Client: The target is a DUF427 domain-containing protein from Ferrovibrio.

Target sequence: MANTQQAAAKAKLEGKSRGKKQLEPDAKHPITVDEFPGRVRVAFNGHLIANTANAVRLQEADYPPVYYIPRHDCDWRLFTPSDHTSHCPYKGEASYFHLDVDGKRAKDAVWSYEEPNTAVSRIGGFVAFYPDRVDRIEAD

Starting minibinder: MRRVIPVFDEDDEAYWLYVLDDRGRLIGPREYVFFVEDLPGASPDEMLEAAEAAADERLESMR

This is the structural model for those sequences.
Amino acid sequence: MANTQQAAAKAKLEGKSRGKKQLEPDAKHPITVDEFPGRVRVAFNGHLIANTANAVRLQEADYPPVYYIPRHDCDWRLFTPSDHTSHCPYKGEASYFHLDVDGKRAKDAVWSYEEPNTAVSRIGGFVAFYPDRVDRIEAD
Amino acid sequence: MRRVIPVFDEDDEAYWLYVLDDRGRLIGPREYVFFVEDLPGASPDEMLEAAEAAADERLESMR
């Protein structure tokens, strides 16, 4: 167990020192990003924290769709940067944000790909929300 | 309650973490853990154990 965790930690470090691996979507792992023609609203702790007619909808393989919302349609005063990051070989490096509304915090509730891989460039700088860290995400 | 599980992707030859809600639905971005080629000499069981440990660590970080 300790040797296995040490091996995994070492491999992760070596991957970072060699640069981040990038994969391209294909027929076995399709990704599409399309403009969503409706409106997307996100509510948290009694506030409408995002409201847009300019969302894009990302569909990846058989996974549930994800709505990405332009930052200018969010109440950005309620967002605080997080130290957490993650990596997706198809989409790139994700950064995260907390939401703070009237003294209530949703930790790491929001993610964004600031410089996404070319295949998903349309989501660059848009934000997406964890549905379990907000009260409601409505798309109609 | 969230769950975080490791998933092996045959096409990527890599392990990912899936963040799921209590109904088993994927609710966030999949998070890279490692490629098989990054663990020279590890057996499949050793790779799974490493991925499970990463999933447990990630879940704890969300608390």

Consultant: Every structure and effect on binding here is a computational prediction, not a measurement.

Client: Could Trp16Phe in the binder weaken the interaction with the target?

Consultant: Unlikely; it should strengthen it greatly. The starting binder has no reliable placement on the target, and this design does. Phe16, on the second strand, makes no lasting target contact, so the contacts don't explain the gain, though a smaller ring may be easier to accommodate. This becomes the baseline.

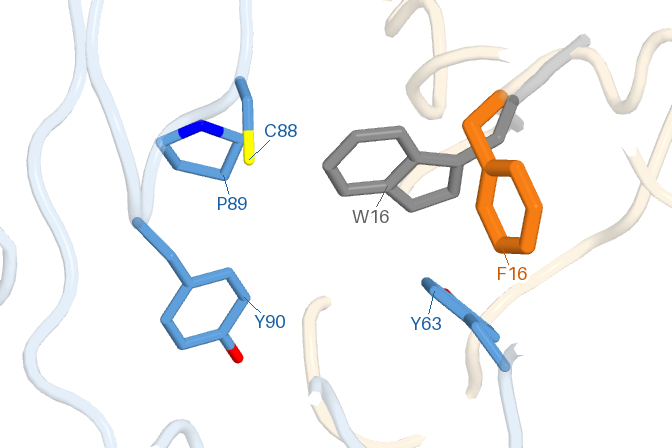
Trp16Phe, with the old side chain in gray, the new one in orange, and target residues Tyr63, Cys88, Pro89 and Tyr90 in blue. Dashes in these pictures mark polar contacts in a single prediction; the text goes by what most predictions agree on, which may be fewer bonds.

Client: How does Arg63Gln look for binding?

Consultant: Unremarkable, with predicted binding about the same. The binder's last residue trades a backbone hydrogen bond to target Lys107 for a glancing touch, which suggests that bond matters little. The baseline keeps Arg63.

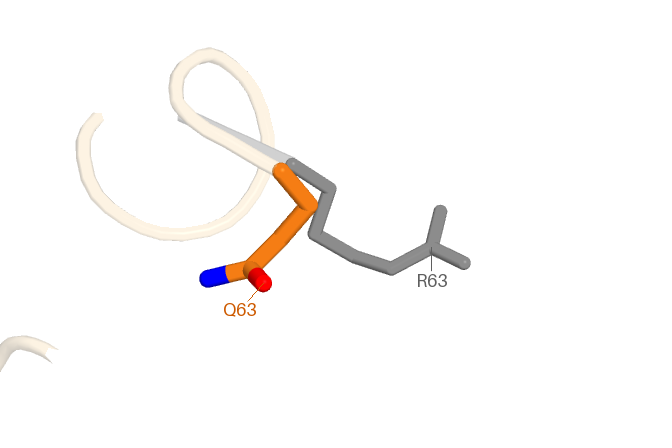
Arg63Gln, with no target residue near enough to draw.

Client: Should Arg2Tyr be avoided?

Consultant: Yes, predicted binding drops sharply. Binder Arg2, in a loop, rests against target Tyr130, Asp132 and Arg133 and forms a salt bridge with Asp132. Tyrosine removes the like charge beside Arg133 and hydrogen-bonds to it, but gives up the bridge. Another, from binder Asp11 to target Lys28, also goes. Those charge pairs seem worth more than the contacts gained.

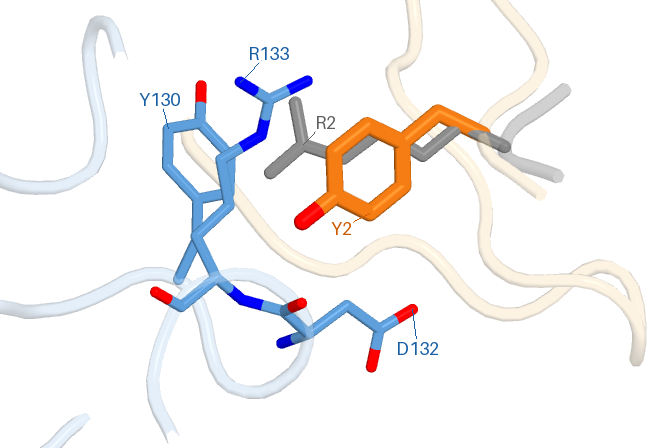
Arg2Tyr beside target Tyr130, Asp132 and Arg133.

Client: Is the Asp12Leu design worth pursuing for binding?

Consultant: No, it is predicted to bind worse. Binder Asp12 sits in a loop against target Leu23 and Tyr90, hydrogen-bonding to the tyrosine. Leucine's nonpolar side chain cannot make that bond and keeps only Leu23, which may explain the decline, although contacts elsewhere also change.

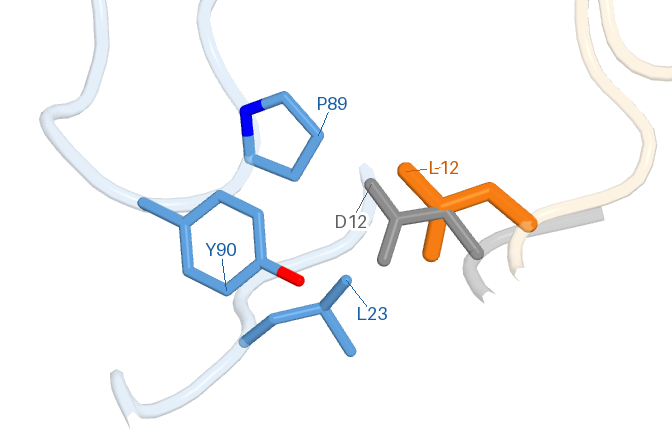
Asp12Leu with target Leu23, Pro89 and Tyr90.

Client: Could Glu31Phe, Tyr32Glu, Glu57Tyr and Arg58Tyr together weaken the interaction?

Consultant: Yes, they likely weaken it severely, leaving no dependable pose. In the baseline, binder Glu31 on the third strand and Arg58 on the helix hydrogen-bond to target His84, while binder Tyr32 pairs backbone to backbone with target His87. Binder Glu57 has no stable contact. Disturbing that polar patch is a plausible cause, but no replacement can be singled out.

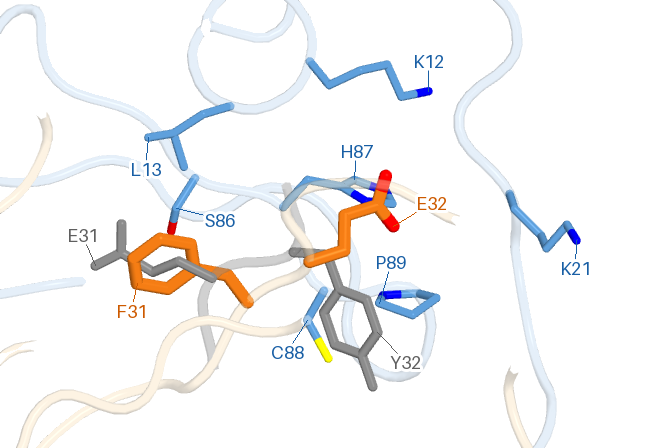
Tyr32Glu and Glu31Phe among target residues including Ser86, His87, Cys88 and Pro89.

Client: How do Phe16Ile, Glu31His, Glu46Phe and Glu57Val look together?

Consultant: Very poor; modelled binding deteriorates greatly and the placement becomes uncertain. Of these binder residues, only Glu31 steadily engages the target, at His84 and Ser86. Its loss is a suspect, but the other strand and helix replacements could affect the binder's own fold.

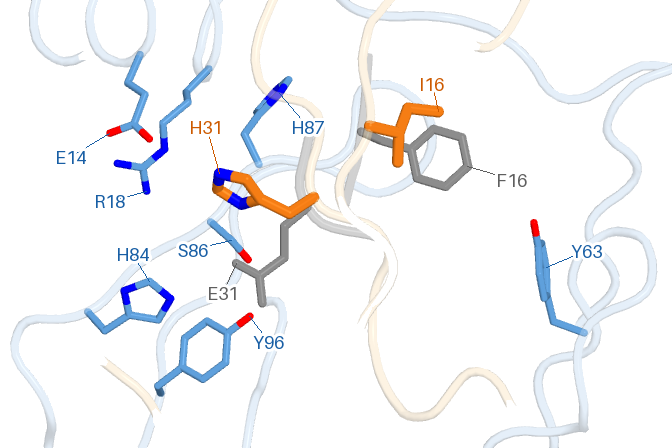
Glu31His and Phe16Ile with target residues including Tyr63, His84, Ser86 and Tyr96.

Client: Should the combination of Phe16Ala, Pro29Lys, Tyr32Trp and Ala53Val be avoided?

Consultant: Yes, expected binding falls steeply, with no trustworthy pose. Binder Pro29 normally lies against target Trp111, and binder Tyr32 against target His87, Cys88 and Pro89; positions 16 and 53 have no regular partner. A charged lysine or bulkier tryptophan may fit those surfaces badly, but their effects aren't separated.

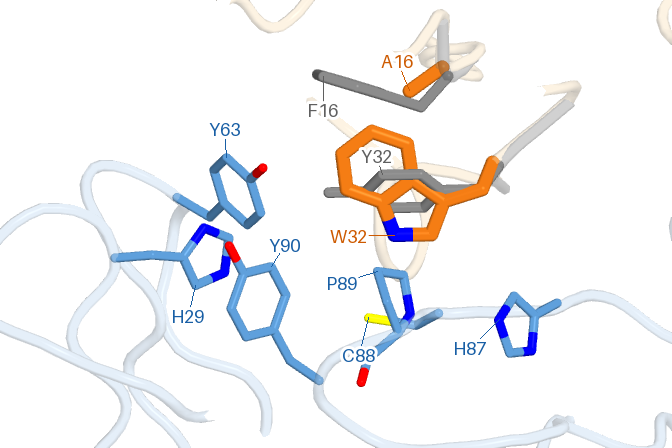
Tyr32Trp and Phe16Ala laid onto the earlier design's pose, near target Tyr63, His87, Cys88 and Pro89.

Client: Is a design with Asp12Leu, Val19Thr, Leu26Met and Arg63Gln worth pursuing?

Consultant: Yes, it is predicted to bind better. On the binder's second strand, Thr19 settles against target Tyr130, which valine only grazed, and loop residue 26 moves from target Pro64 to Tyr63. Binder Leu12 and Gln63 again lose their hydrogen bonds. The pose shifts, shedding some other contacts but bringing binder Phe34, Asp38 and Leu39 onto Ala8, Ala11 and Ala7 of a target helix.

Since Asp12Leu alone is unfavorable and Arg63Gln neutral, the gain may come from Thr19, Met26 or the combination. All four enter the baseline.

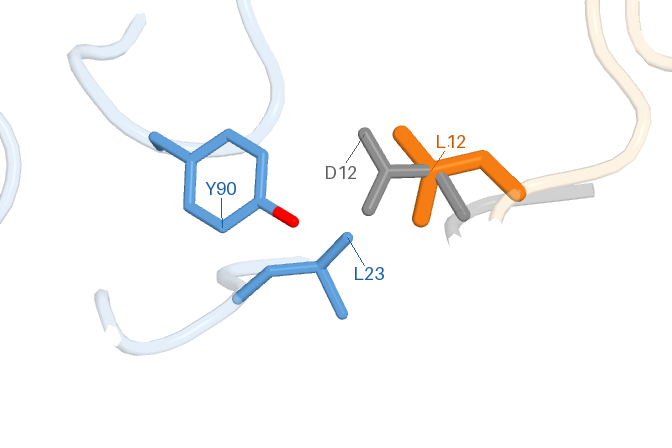
Asp12Leu beside target Leu23 and Tyr90.

Client: Could Glu31Tyr, Phe35Glu, Leu39Val and Pro40Met weaken the interaction?

Consultant: Yes, they likely weaken it greatly, and no clear pose emerges. Binder Glu31 hydrogen-bonds to target His84 and Tyr96 in the baseline. Binder Phe35 leans on target Arg18, binder Leu39 on target Ala7 and Ala8, and Pro40 makes no lasting contact. Tyrosine may be unable to reproduce the carboxylate's bonds, though the other replacements could contribute.

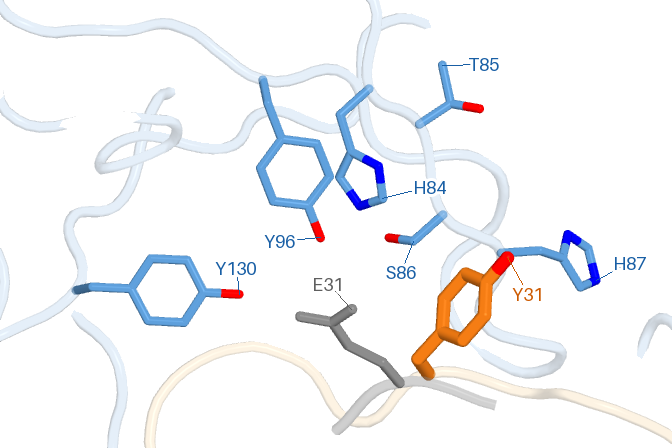
Glu31Tyr with target residues including His84, Ser86 and Tyr96.

Client: How does Ala50Asn look for binding?

Consultant: Poor; predicted binding deteriorates. Ala50 on the binder's helix touches target Thr4, while the larger, polar asparagine finds no steady partner. The pose moves, and binder Phe34, Asp38 and Leu39 lose contacts with the target's helical alanines, which may account for the decline.

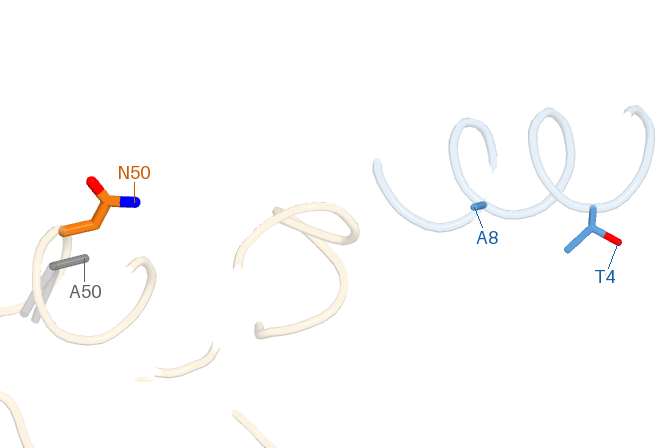
Ala50Asn near target Thr4 and Ala8.

Client: Should Tyr32Leu be avoided?

Consultant: No, it boosts predicted binding and joins the baseline. Leucine retains both the backbone hydrogen bond and the packing with target His87, so an aromatic ring seems unnecessary. Contact with target Gly15 disappears, as does that between binder Ala50 and target Thr4. No new contact explains the improvement.

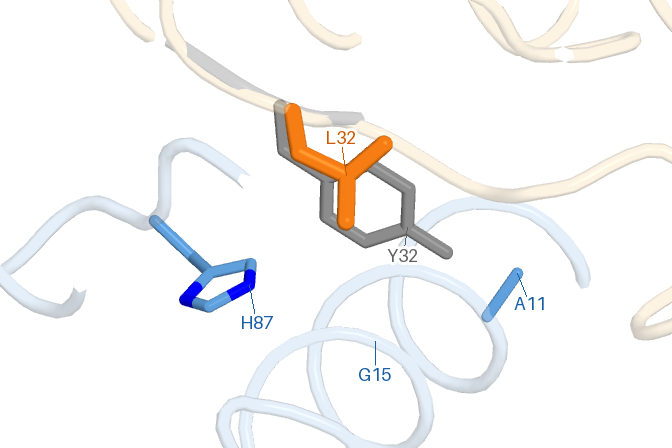
Tyr32Leu with target Ala11, Gly15 and His87.

Client: Is the Leu32Ile design worth pursuing?

Consultant: No, it is expected to bind worse. It keeps the same interactions with target His87, and binder Glu37 even gains a salt bridge to target Lys21, so the contacts offer no clear cause. The pose does shift; perhaps branching next to the backbone suits this strand pairing less well.

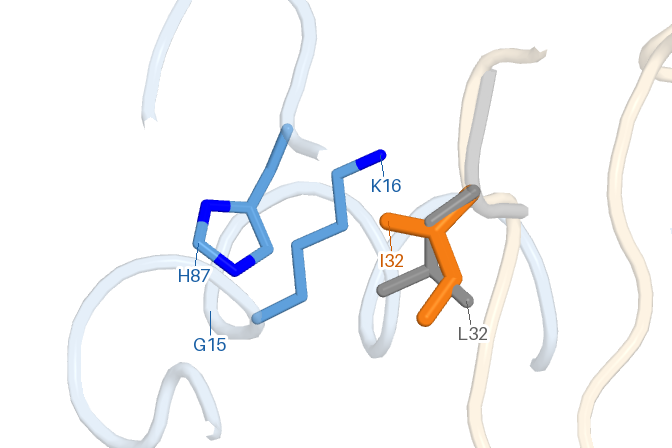
Leu32Ile with target Gly15, Lys16 and His87.

Client: Could Leu39Val weaken the interaction?

Consultant: Unlikely; it should stay similar. This binder loop residue exchanges target Ala11 for Leu13, and binder Glu37 again pairs with target Lys21. One nonpolar contact apparently substitutes for another. The baseline keeps Leu39.

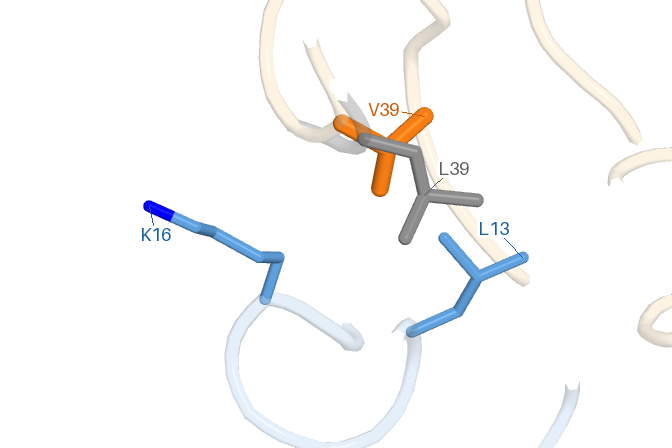
Leu39Val, with the old binder laid onto the new pose, near target Leu13 and Lys16.

Client: How does Pro29Trp look for binding?

Consultant: Very poor; computed binding deteriorates sharply and the binder has no convincing placement. Proline offers a compact ring to target Trp111 and restricts the loop leading into the binder's third strand. Tryptophan probably adds too much bulk, loosens that loop, or both.

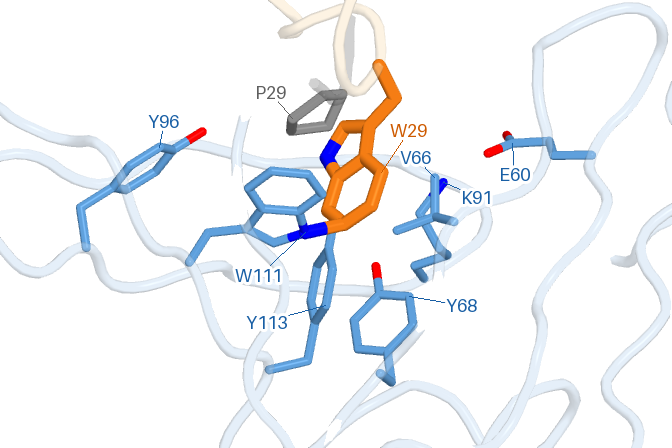
Pro29Trp among target residues including Tyr96, Trp111 and Tyr113.

Client: Should Arg23Asn, Met26Gln, Val36Ala and Asp56Ala together be avoided?

Consultant: Yes, predicted binding drops. Binder Gln26 still meets target Tyr63, and loop positions 23 and 36 and helix position 56 have no persistent target contact before or after. Polar glutamine may suit the aromatic ring less than methionine does, but the contacts leave the cause open.

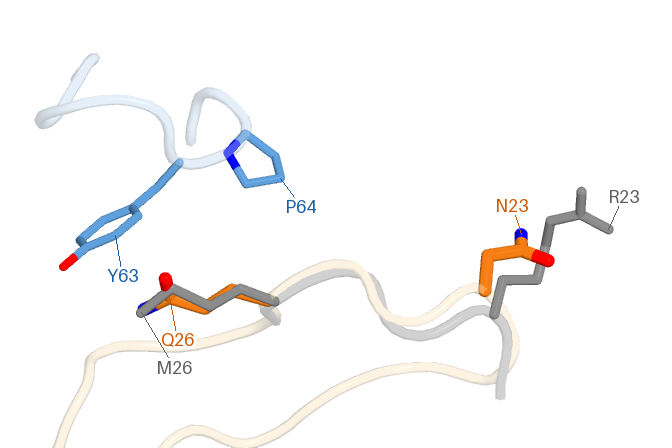
Met26Gln and Arg23Asn with target Tyr63 and Pro64.

Client: Is the Arg58Ile design worth pursuing?

Consultant: No, it is predicted to bind far worse, without a reliable pose. Arg58 reaches from the binder's helix to lie against target His84, hydrogen-bond to it and form a salt bridge with target Asp108. Short, nonpolar isoleucine can supply neither polar interaction, a likely reason for the loss.

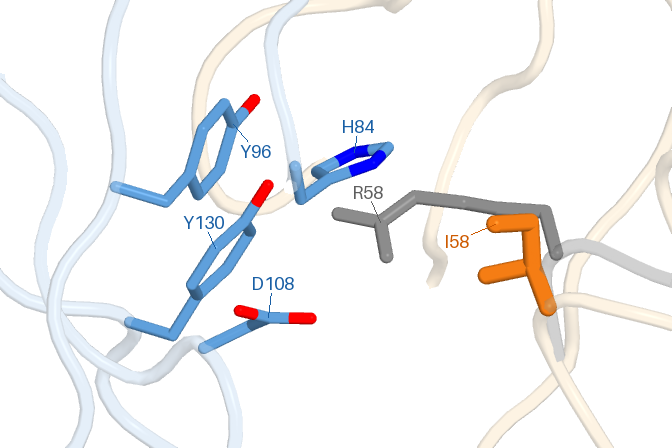
Arg58Ile with target His84, Tyr96, Asp108 and Tyr130.

Client: Could Ile27Val, Pro29Tyr, Leu32Ser and Glu49Asn weaken the interaction?

Consultant: Yes, they likely weaken it severely, and the pose is unresolved. Binder Ile27 normally covers target Tyr130, Pro131 and Asp132, while binder Pro29 and Leu32 meet target Trp111 and His87; binder Glu49 has no steady partner. Trimming nonpolar side chains and enlarging position 29 could both hurt. The latter echoes Pro29Trp but isn't isolated here.

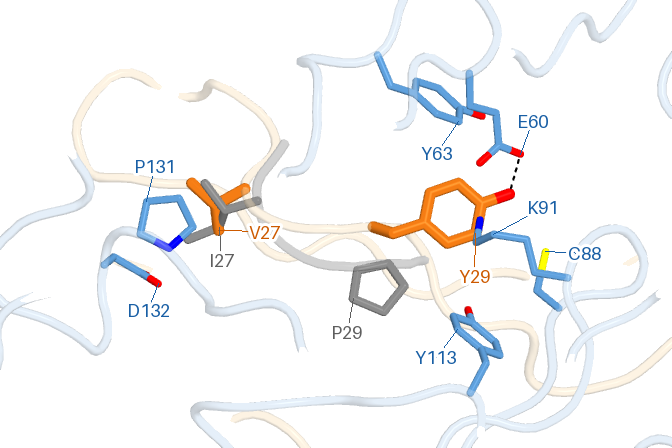
Pro29Tyr and Ile27Val with target residues including Tyr63, Tyr113, Pro131 and Asp132.

Client: How does Arg58Tyr look on its own?

Consultant: Very poor; modelled binding falls greatly, with no settled placement. Tyrosine is large and can hydrogen-bond, yet it does not stand in for arginine at target His84 and Asp108. That points to a need for positive charge or flexible reach.

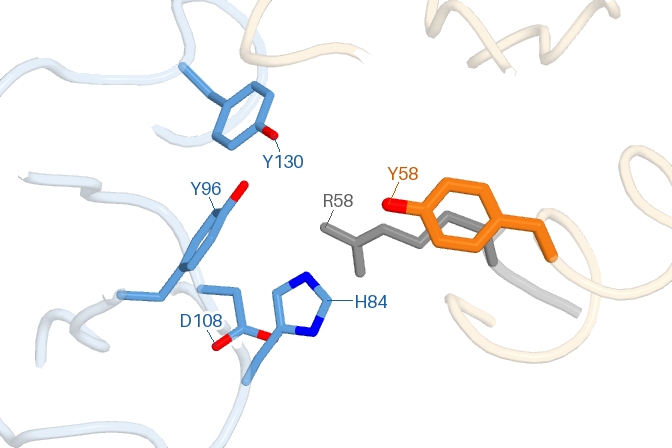
Arg58Tyr beside target His84, Tyr96, Asp108 and Tyr130.

Client: Should Arg58Ser be avoided?

Consultant: Yes, predicted binding drops steeply. A pose survives, but serine holds neither target His84 nor Asp108. Binder Thr19 also leaves target Tyr130, and binder Glu31 loses its hydrogen bond to target Tyr96. Polarity alone seems insufficient, and arginine may help hold neighboring contacts in place.

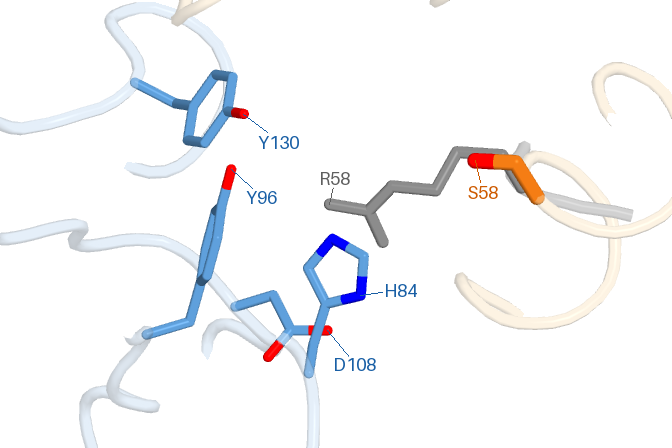
Arg58Ser near target His84, Tyr96, Asp108 and Tyr130.

Client: Which design comes out best overall?

Consultant: The one carrying Asp12Leu, Trp16Phe, Val19Thr, Leu26Met, Tyr32Leu and Arg63Gln. It is predicted to bind far better than the start, with a confidently modelled interface.

Final sequence: MRRVIPVFDEDLEAYFLYTLDDRGRMIGPRELVFFVEDLPGASPDEMLEAAEAAADERLESMQ

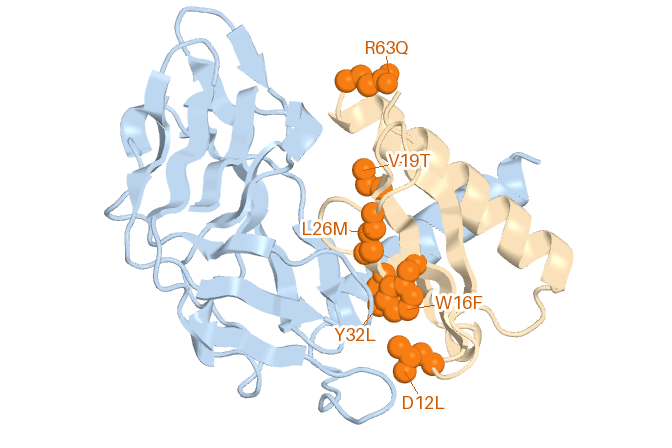
The final complex, with the target pale blue, the binder pale orange and side chains that differ from the start as orange spheres.

Client: What does this target want from a binder?

Consultant: The predictions favor a strand that pairs with the backbone of target His87, with leucine at binder position 32 ahead of tyrosine or isoleucine. They favor long, positive side chains facing target aspartates: binder Arg58 at Asp108 and His84, and binder Arg2 at Asp132. Compact Pro29 suits target Trp111. Binder Glu31 also looks valuable for its bonds to target His84 and Tyr96, though it is never replaced alone.

Around that core, binder position 16 favors phenylalanine over tryptophan, and in the final design it rests on target Pro89. Binder Met26 meets target Tyr63, and binder Thr19 and Ile27 meet target Tyr130, although their individual worth is uncertain. Binder position 39 accepts leucine or valine.

The predictions argue against removing the charge at binder positions 2 or 58, putting a bulky aromatic at 29, or exchanging the small alanine at 50 for asparagine.